Side-chain changes in a minibinder against bacterial argininosuccinate lyase

The target was bacterial argininosuccinate lyase.

Target sequence: MKTLISAALVLGALAVHSPAQAEDLEFLLYNDSSSDLVEFNISPASSGDWENDLLEGGYLAPGYEIGVDIADGLTTCIYDIRGIFADGSEAEDFGLNLCDLGEYTFTD

Starting binder sequence: SNLGSKFGDLRELERWLREKEREADEYRIELRDGDWYYYFYFDEGDNKKLLIWRVRKDGRIDRDIIYLDENLNVLKEVKMEFRER

Predicted complex (target, then binder):
Amino acid sequence: MKTLISAALVLGALAVHSPAQAEDLEFLLYNDSSSDLVEFNISPASSGDWENDLLEGGYLAPGYEIGVDIADGLTTCIYDIRGIFADGSEAEDFGLNLCDLGEYTFTD
Amino acid sequence: SNLGSKFGDLRELERWLREKEREADEYRIELRDGDWYYYFYFDEGDNKKLLIWRVRKDGRIDRDIIYLDENLNVLKEVKMEFRER
């Protein structure tokens, strides 16, 4: 049996995570394709690298959506998006103004 | 099937949970007011990650991913709510 996480560690992380920030980036992600989305990456357009997979080994089936709220401390609205699908296809979109769009849809 | 699961069914949810339990450096499971909370902590060297997965009474799933620096300061938080359209 693995060691249970410390309540102090969890509470300490939660206690420090609630800073007074200006605003979050909020948007809806919709899978309107014919394949499961199995990896989802989003990063500021100024970044040279993709950040972590936000699905964390899960997936988003066709016809489902995720409400996404990102609090990264940045004031930029301009992000790049990548989706990787179970059928091996990949979709990328660069330079998106997600503050204006409010949503993003993957399609075939 | 109308389980409300973003993994398609409960077997996929169980498989994901077992995989995270195997991968995590620490984990905790709590039942709070009918909702199941799953906490997974990962120490990735200079960075840490805390995954919080809440399975609500009605079957909806929320996730919270908290990225931490080596001193446990929050670098970034991503909240997700999975929904059927």

All structures, and every gain, loss or retention of binding, were computed rather than measured.

(1) Changing binder Ser5 to Tyr, Phe7 to Leu and Tyr39 to Ile left predicted binding about the same. Tyr5 and Leu7 formed backbone hydrogen bonds with target Tyr59, while Ile39 still touched target Val10. Lost contacts with target Ile5, Val16 and Val68 may have offset the gains, and the starting design was kept.

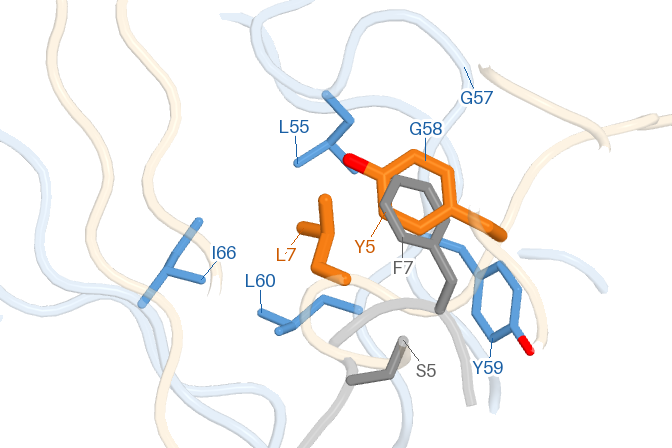
Ser5 to Tyr and Phe7 to Leu near target Gly58, Tyr59 and Leu60, with the old binder overlaid on the new pose (old side chains gray, new orange, target blue). Throughout, dashed lines are the polar contacts of just the one model drawn; a bond that most other predictions lack is treated as absent in the text.

(2) Glu23 to Phe, Tyr27 to Arg and Tyr67 to Lys were predicted to be tolerated, without advantage, and were not adopted. The binder shifted and gave up the tyrosine contacts with target Lys2 and Asn52, suggesting that neither was essential. Position 23 made no lasting contact before or after.

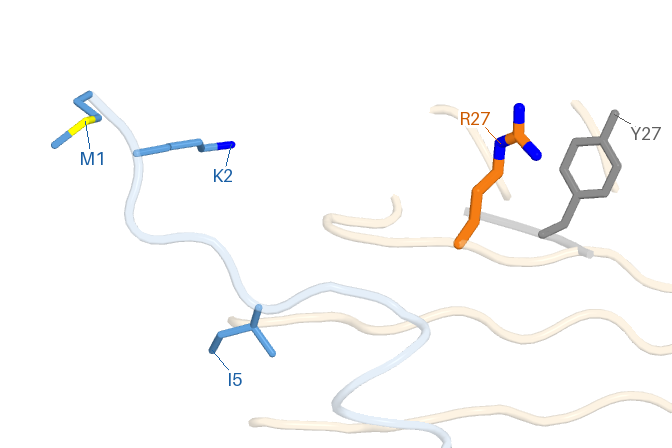
Tyr27 to Arg beside target Met1, Lys2 and Ile5.

(3) The design with Glu23 to Arg, Arg83 to Glu and Glu84 to Ala scored below the starting design. In the binder's fifth strand, Arg83 had lain against target Glu65, their backbones hydrogen-bonded. Glu83 instead brought two negative charges together, a plausible source of repulsion. The binder moved, and position 84 lost its contact with target Tyr64.

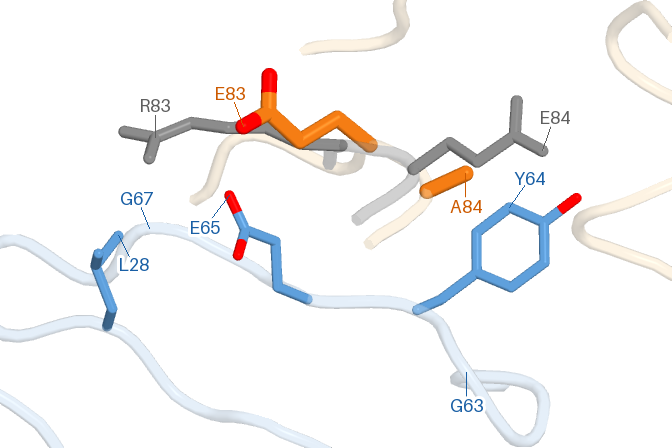
Arg83 to Glu and Glu84 to Ala near target Tyr64 and Glu65.

(4) Predicted binding was greatly reduced by Gly8 to Pro, Leu68 to Ile and Val78 to Asp. Val78 had rested on the hydrophobic target residues Leu54 and Ile70. Aspartate put a charge there, close to target Glu51, which was probably costly. Pro8 touched target Tyr59 but may also have disturbed the binder's helix.

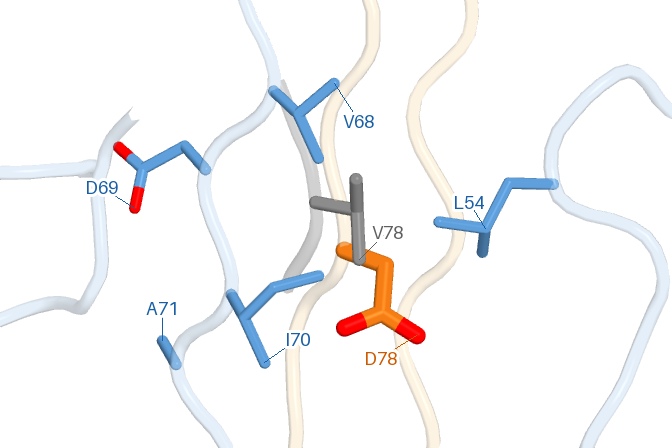
Val78 to Asp beside target Leu54 and Ile70.

(5) With Tyr39 to Gly, Leu51 to Arg and Glu77 to His, the design was predicted to bind worse than the start. His77 kept the backbone pairing with target Ala71 but lost the hydrogen bond to target His17, and Gly39 scarcely reached target Val10. A new salt bridge from Arg51 to target Glu56 apparently did not compensate.

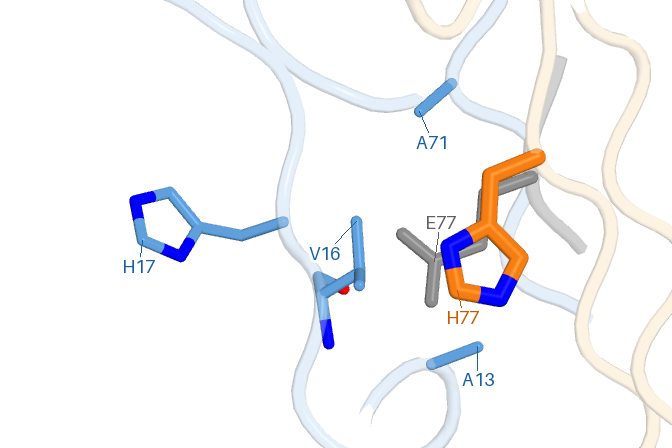
Glu77 to His near target His17 and Ala71.

(6) Asp9 to Val, Glu12 to Met and Ala24 to Tyr improved predicted binding. The two acidic helix residues had made little contact, whereas Val9 reached target Tyr64 and Met12 lay against target Tyr59, Leu60 and Tyr64. Nonpolar side chains plausibly suited this largely hydrophobic patch better. Tyr24 found no stable partner. All three changes were carried forward in the new best design so far.

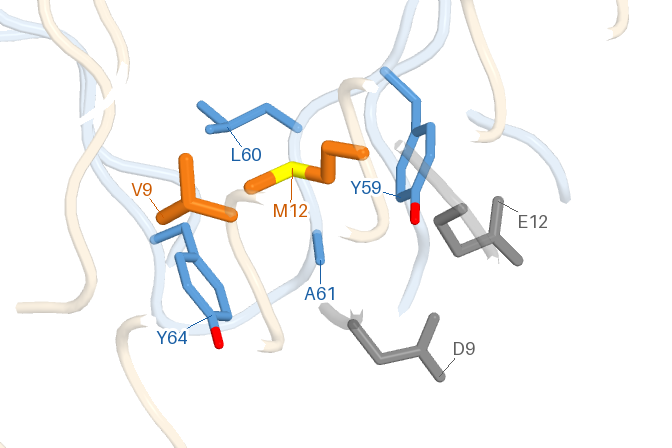
Asp9 to Val and Glu12 to Met near target Tyr59, Leu60 and Tyr64, with the old binder overlaid.

(7) Lys20 to Gly, Glu26 to Asp and Phe82 to His were predicted to destabilize the complex strongly relative to design 6. His82 still touched target Ile66 and added a hydrogen bond to the backbone of target Glu65, but its polar ring probably suited the isoleucine less well. The binder shifted, and Val9 and Met12 lost contacts with the target's hydrophobic patch.

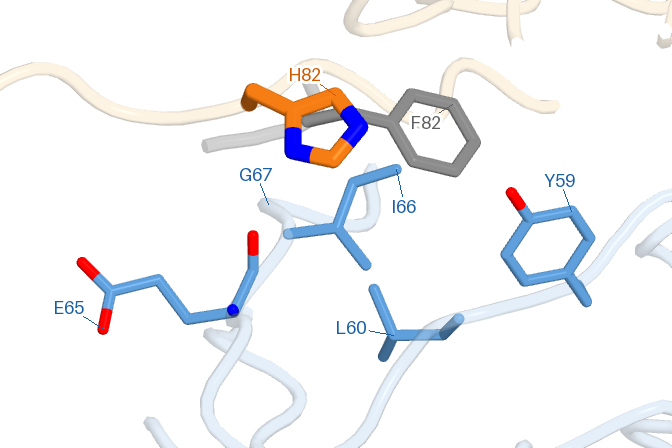
Phe82 to His near target Leu60, Glu65 and Ile66.

(8) Ser5 to Thr, Leu50 to Arg and Glu81 to Gln left predicted binding essentially unchanged, so design 6 stood. Gln81 preserved the hydrogen bond to target Gly67, which ran between backbones and did not involve the side chain. Position 50 lost its contact with target Val10 at no evident net cost.

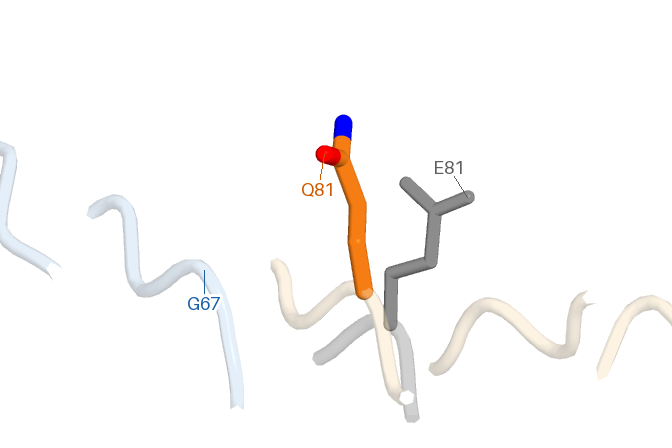
Glu81 to Gln opposite target Gly67.

(9) A design combining Arg28 to Ser, Val78 to Trp and Lys79 to Met scored far below the best design so far. It could not be placed reliably on the target, so its contacts were unknown. One possibility is that tryptophan was too bulky for the site Val78 had occupied against target Leu54 and Ile70.

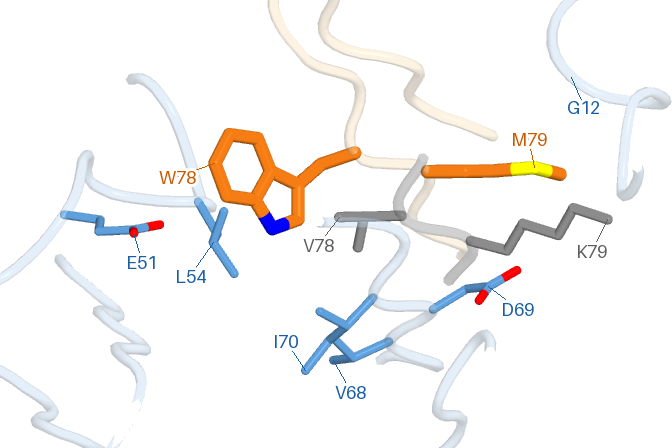
Val78 to Trp and Lys79 to Met with target Leu54, Asp69 and Ile70.

(10) Arg63 to Lys, Ile65 to Val and Val78 to Ile reduced predicted binding. Lys63 retained hydrogen bonds to the backbone of target Leu54 and Leu55, and Ile78 still met target Leu54 and Ile70, so the local contacts explained little. Elsewhere, binder Tyr39 and Lys76 lost touch with target Val10 and Ile70, respectively.

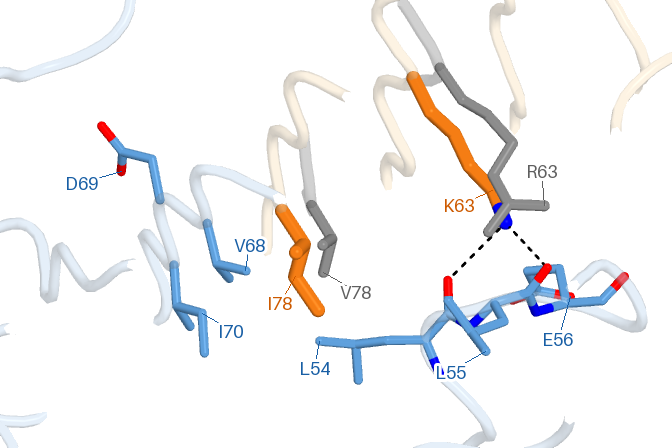
Val78 to Ile and Arg63 to Lys near target Leu54, Leu55, Glu56 and Ile70.

(11) Ser5 to Ala, Glu26 to Tyr and Arg63 to Leu were predicted to stabilize the complex relative to design 6. Glu26 had only grazed the target, whereas the aromatic Tyr26 lay against target Thr3 and Leu4. Position 63 exchanged its hydrogen bonds for contact with target Glu56, which also gained a salt bridge from binder Arg22, while Ala5 made little contact. These gains apparently outweighed the loss of the Val9 and Met12 contacts with the hydrophobic patch. This became the best design so far.

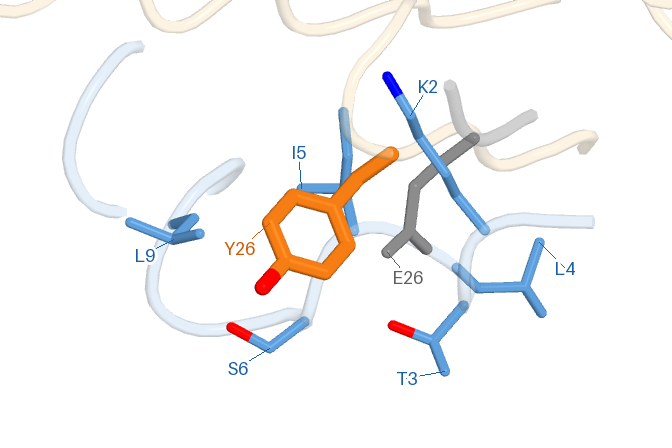
Glu26 to Tyr beside target Thr3 and Leu4.

(12) After Lys6 to Met, Asn47 to Ser and Leu51 to Ile, the binder was predicted to bind worse than design 11. Positions 6 and 47 stayed off the interface, and Ile51 still touched target Glu56. The cause was unclear, although binder Arg22 lost its salt bridge and binder Ser1 its hydrogen bond to target Tyr64.

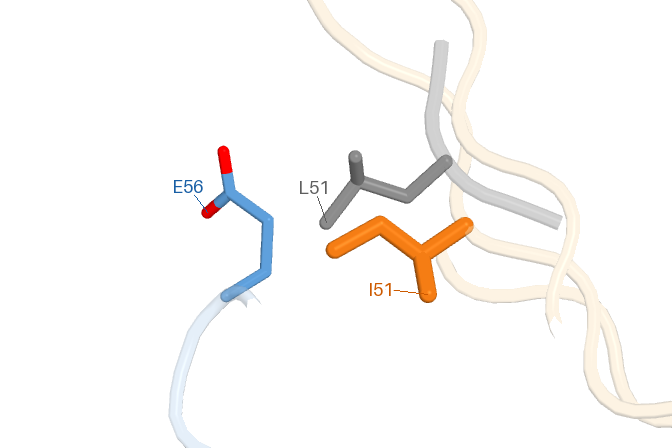
Leu51 to Ile beside target Glu56.

(13) Ser1 to Met, Tyr24 to Lys and Tyr27 to Lys were predicted to be damaging. Neither tyrosine had held a lasting contact, and neither lysine gained one. The decline may have reflected the lost bond from position 1 to target Tyr64, or a shift of the binder in which Arg22 parted from target Glu56.

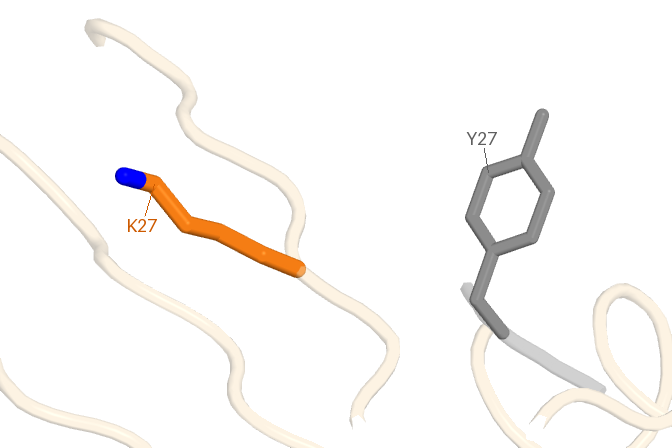
Tyr27 to Lys, with the old binder overlaid and no target residue near enough to draw.

(14) Predicted binding was sharply reduced by Leu51 to Phe, Glu81 to Leu and Arg85 to Asn. Phe51 and Leu81 kept their predecessors' contacts. Asn85 gained a backbone bond to target Gly63 but, being neutral, lost the salt bridges to target Glu65 and Glu103. That loss probably contributed, along with the loss of the binder's Arg22 salt bridge.

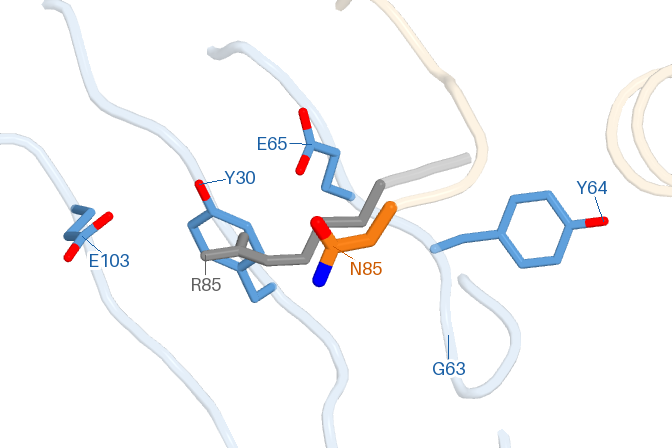
Arg85 to Asn near target Tyr30, Glu65 and Glu103.

(15) The design with Arg22 to Gln, Phe40 to Glu and Phe82 to His scored far below design 11. Gln22 lost the salt bridge to target Glu56, and His82 kept contact with target Ile66 but not Leu55. The binder shifted, breaking the backbone pairing of its Arg83 with target Glu65. Histidine again seemed a poor substitute, though Glu40, off the interface, might also have affected the fold.

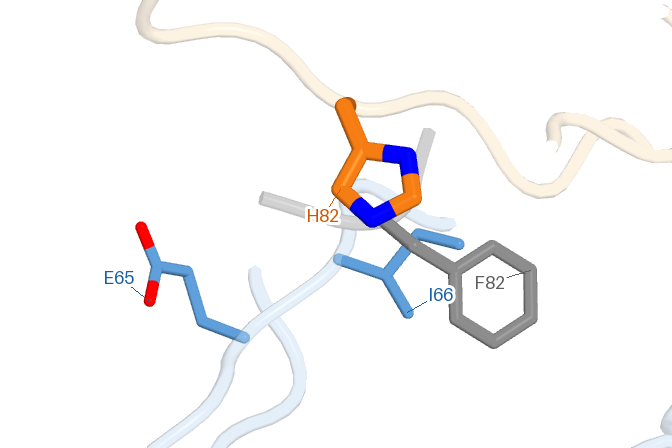
Phe82 to His near target Glu65 and Ile66, with the old binder overlaid.

(16) Asp25 to Trp, Val74 to Gln and Glu77 to Arg were predicted to destabilize the complex. Positions 25 and 74 lost only marginal contacts as the binder moved. As in design 5, position 77 kept its backbone bond to target Ala71 but lost its hydrogen bond to target His17, suggesting that the carboxylate was useful as an acceptor.

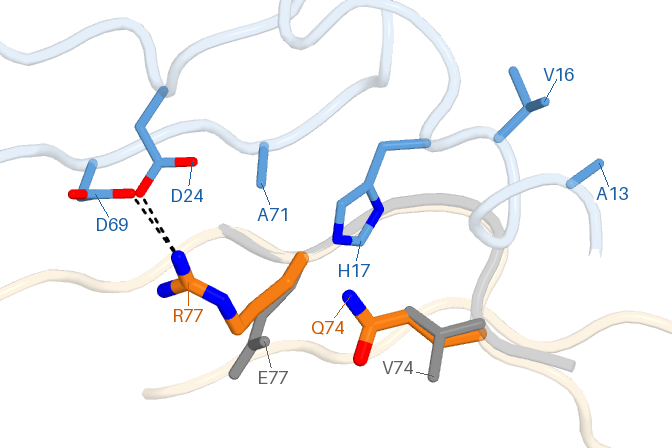
Glu77 to Arg and Val74 to Gln near target Val16, His17 and Ala71.

(17) With Ser1 to Ile, Tyr41 to Ile and Leu72 to Trp, the design scored about level with design 11 and was not adopted. Ile41 and Trp72 gained nonpolar contacts with target Ala7 and Val10, respectively, perhaps balancing the lost hydrogen bond between position 1 and target Tyr64.

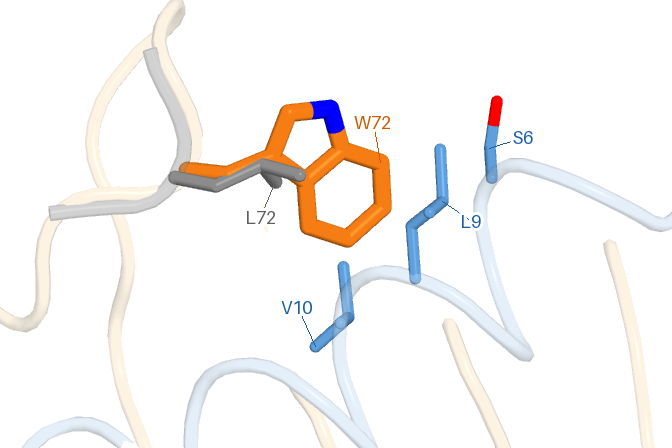
Leu72 to Trp near target Ser6, Leu9 and Val10.

(18) Tyr26 to Leu, Phe82 to Leu and Arg83 to Ala were predicted to be severely damaging. No reliable bound arrangement emerged. The changes removed the aromatic rings that had met target Thr3, Leu4, Leu55 and Ile66, as well as the charge paired with target Glu65, and their separate effects could not be distinguished.

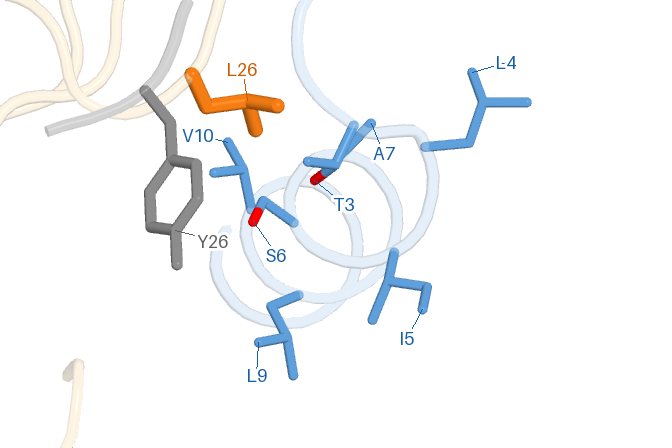
Tyr26 to Leu with target Thr3, Leu4 and neighboring residues.

Design 11 was the best overall and was predicted to bind far better than the start. It carried Ser5 to Ala, Asp9 to Val, Glu12 to Met, Ala24 to Tyr, Glu26 to Tyr and Arg63 to Leu, and its interface was modelled with confidence.

Final binder sequence: SNLGAKFGVLRMLERWLREKEREYDYYRIELRDGDWYYYFYFDEGDNKKLLIWRVRKDGRIDLDIIYLDENLNVLKEVKMEFRER

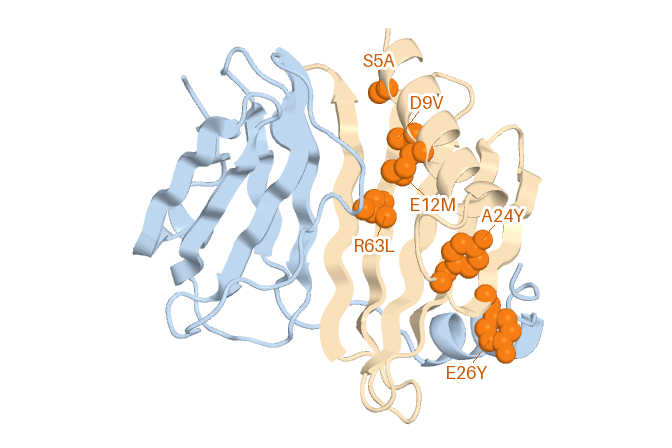
The final complex, with the target pale blue, the binder pale orange and side chains differing from the start as orange spheres.

The predictions favored a binder whose fifth strand paired its backbone, through residues 77, 79, 81 and 83, with target Ala71, Asp69, Gly67 and Glu65. The intervening side chains were hydrophobic: compact Val78 on target Leu54 and Ile70, Met80 on target Leu54, Ile66 and Val68, and aromatic Phe82 on target Leu55 and Ile66.

Around this core, they favored positive charges facing target glutamates: Arg83 and Arg85 at Glu65, Arg85 at Glu103, Lys76 at Glu51, and Arg22 and Lys49 at Glu56. They also favored Glu77 facing target His17, Tyr26 on target Thr3 and Leu4, Leu51 and Leu63 against target Glu56, and nonpolar residues at helix positions 9 and 12, although the helix contacts varied.

Because changes always came in groups, each preference remained an inference. On that basis, the predictions argued against charge or extra bulk at binder position 78, histidine or leucine at 82, replacement of Leu51 or Glu77, and loss of positive charge at 83 or 85.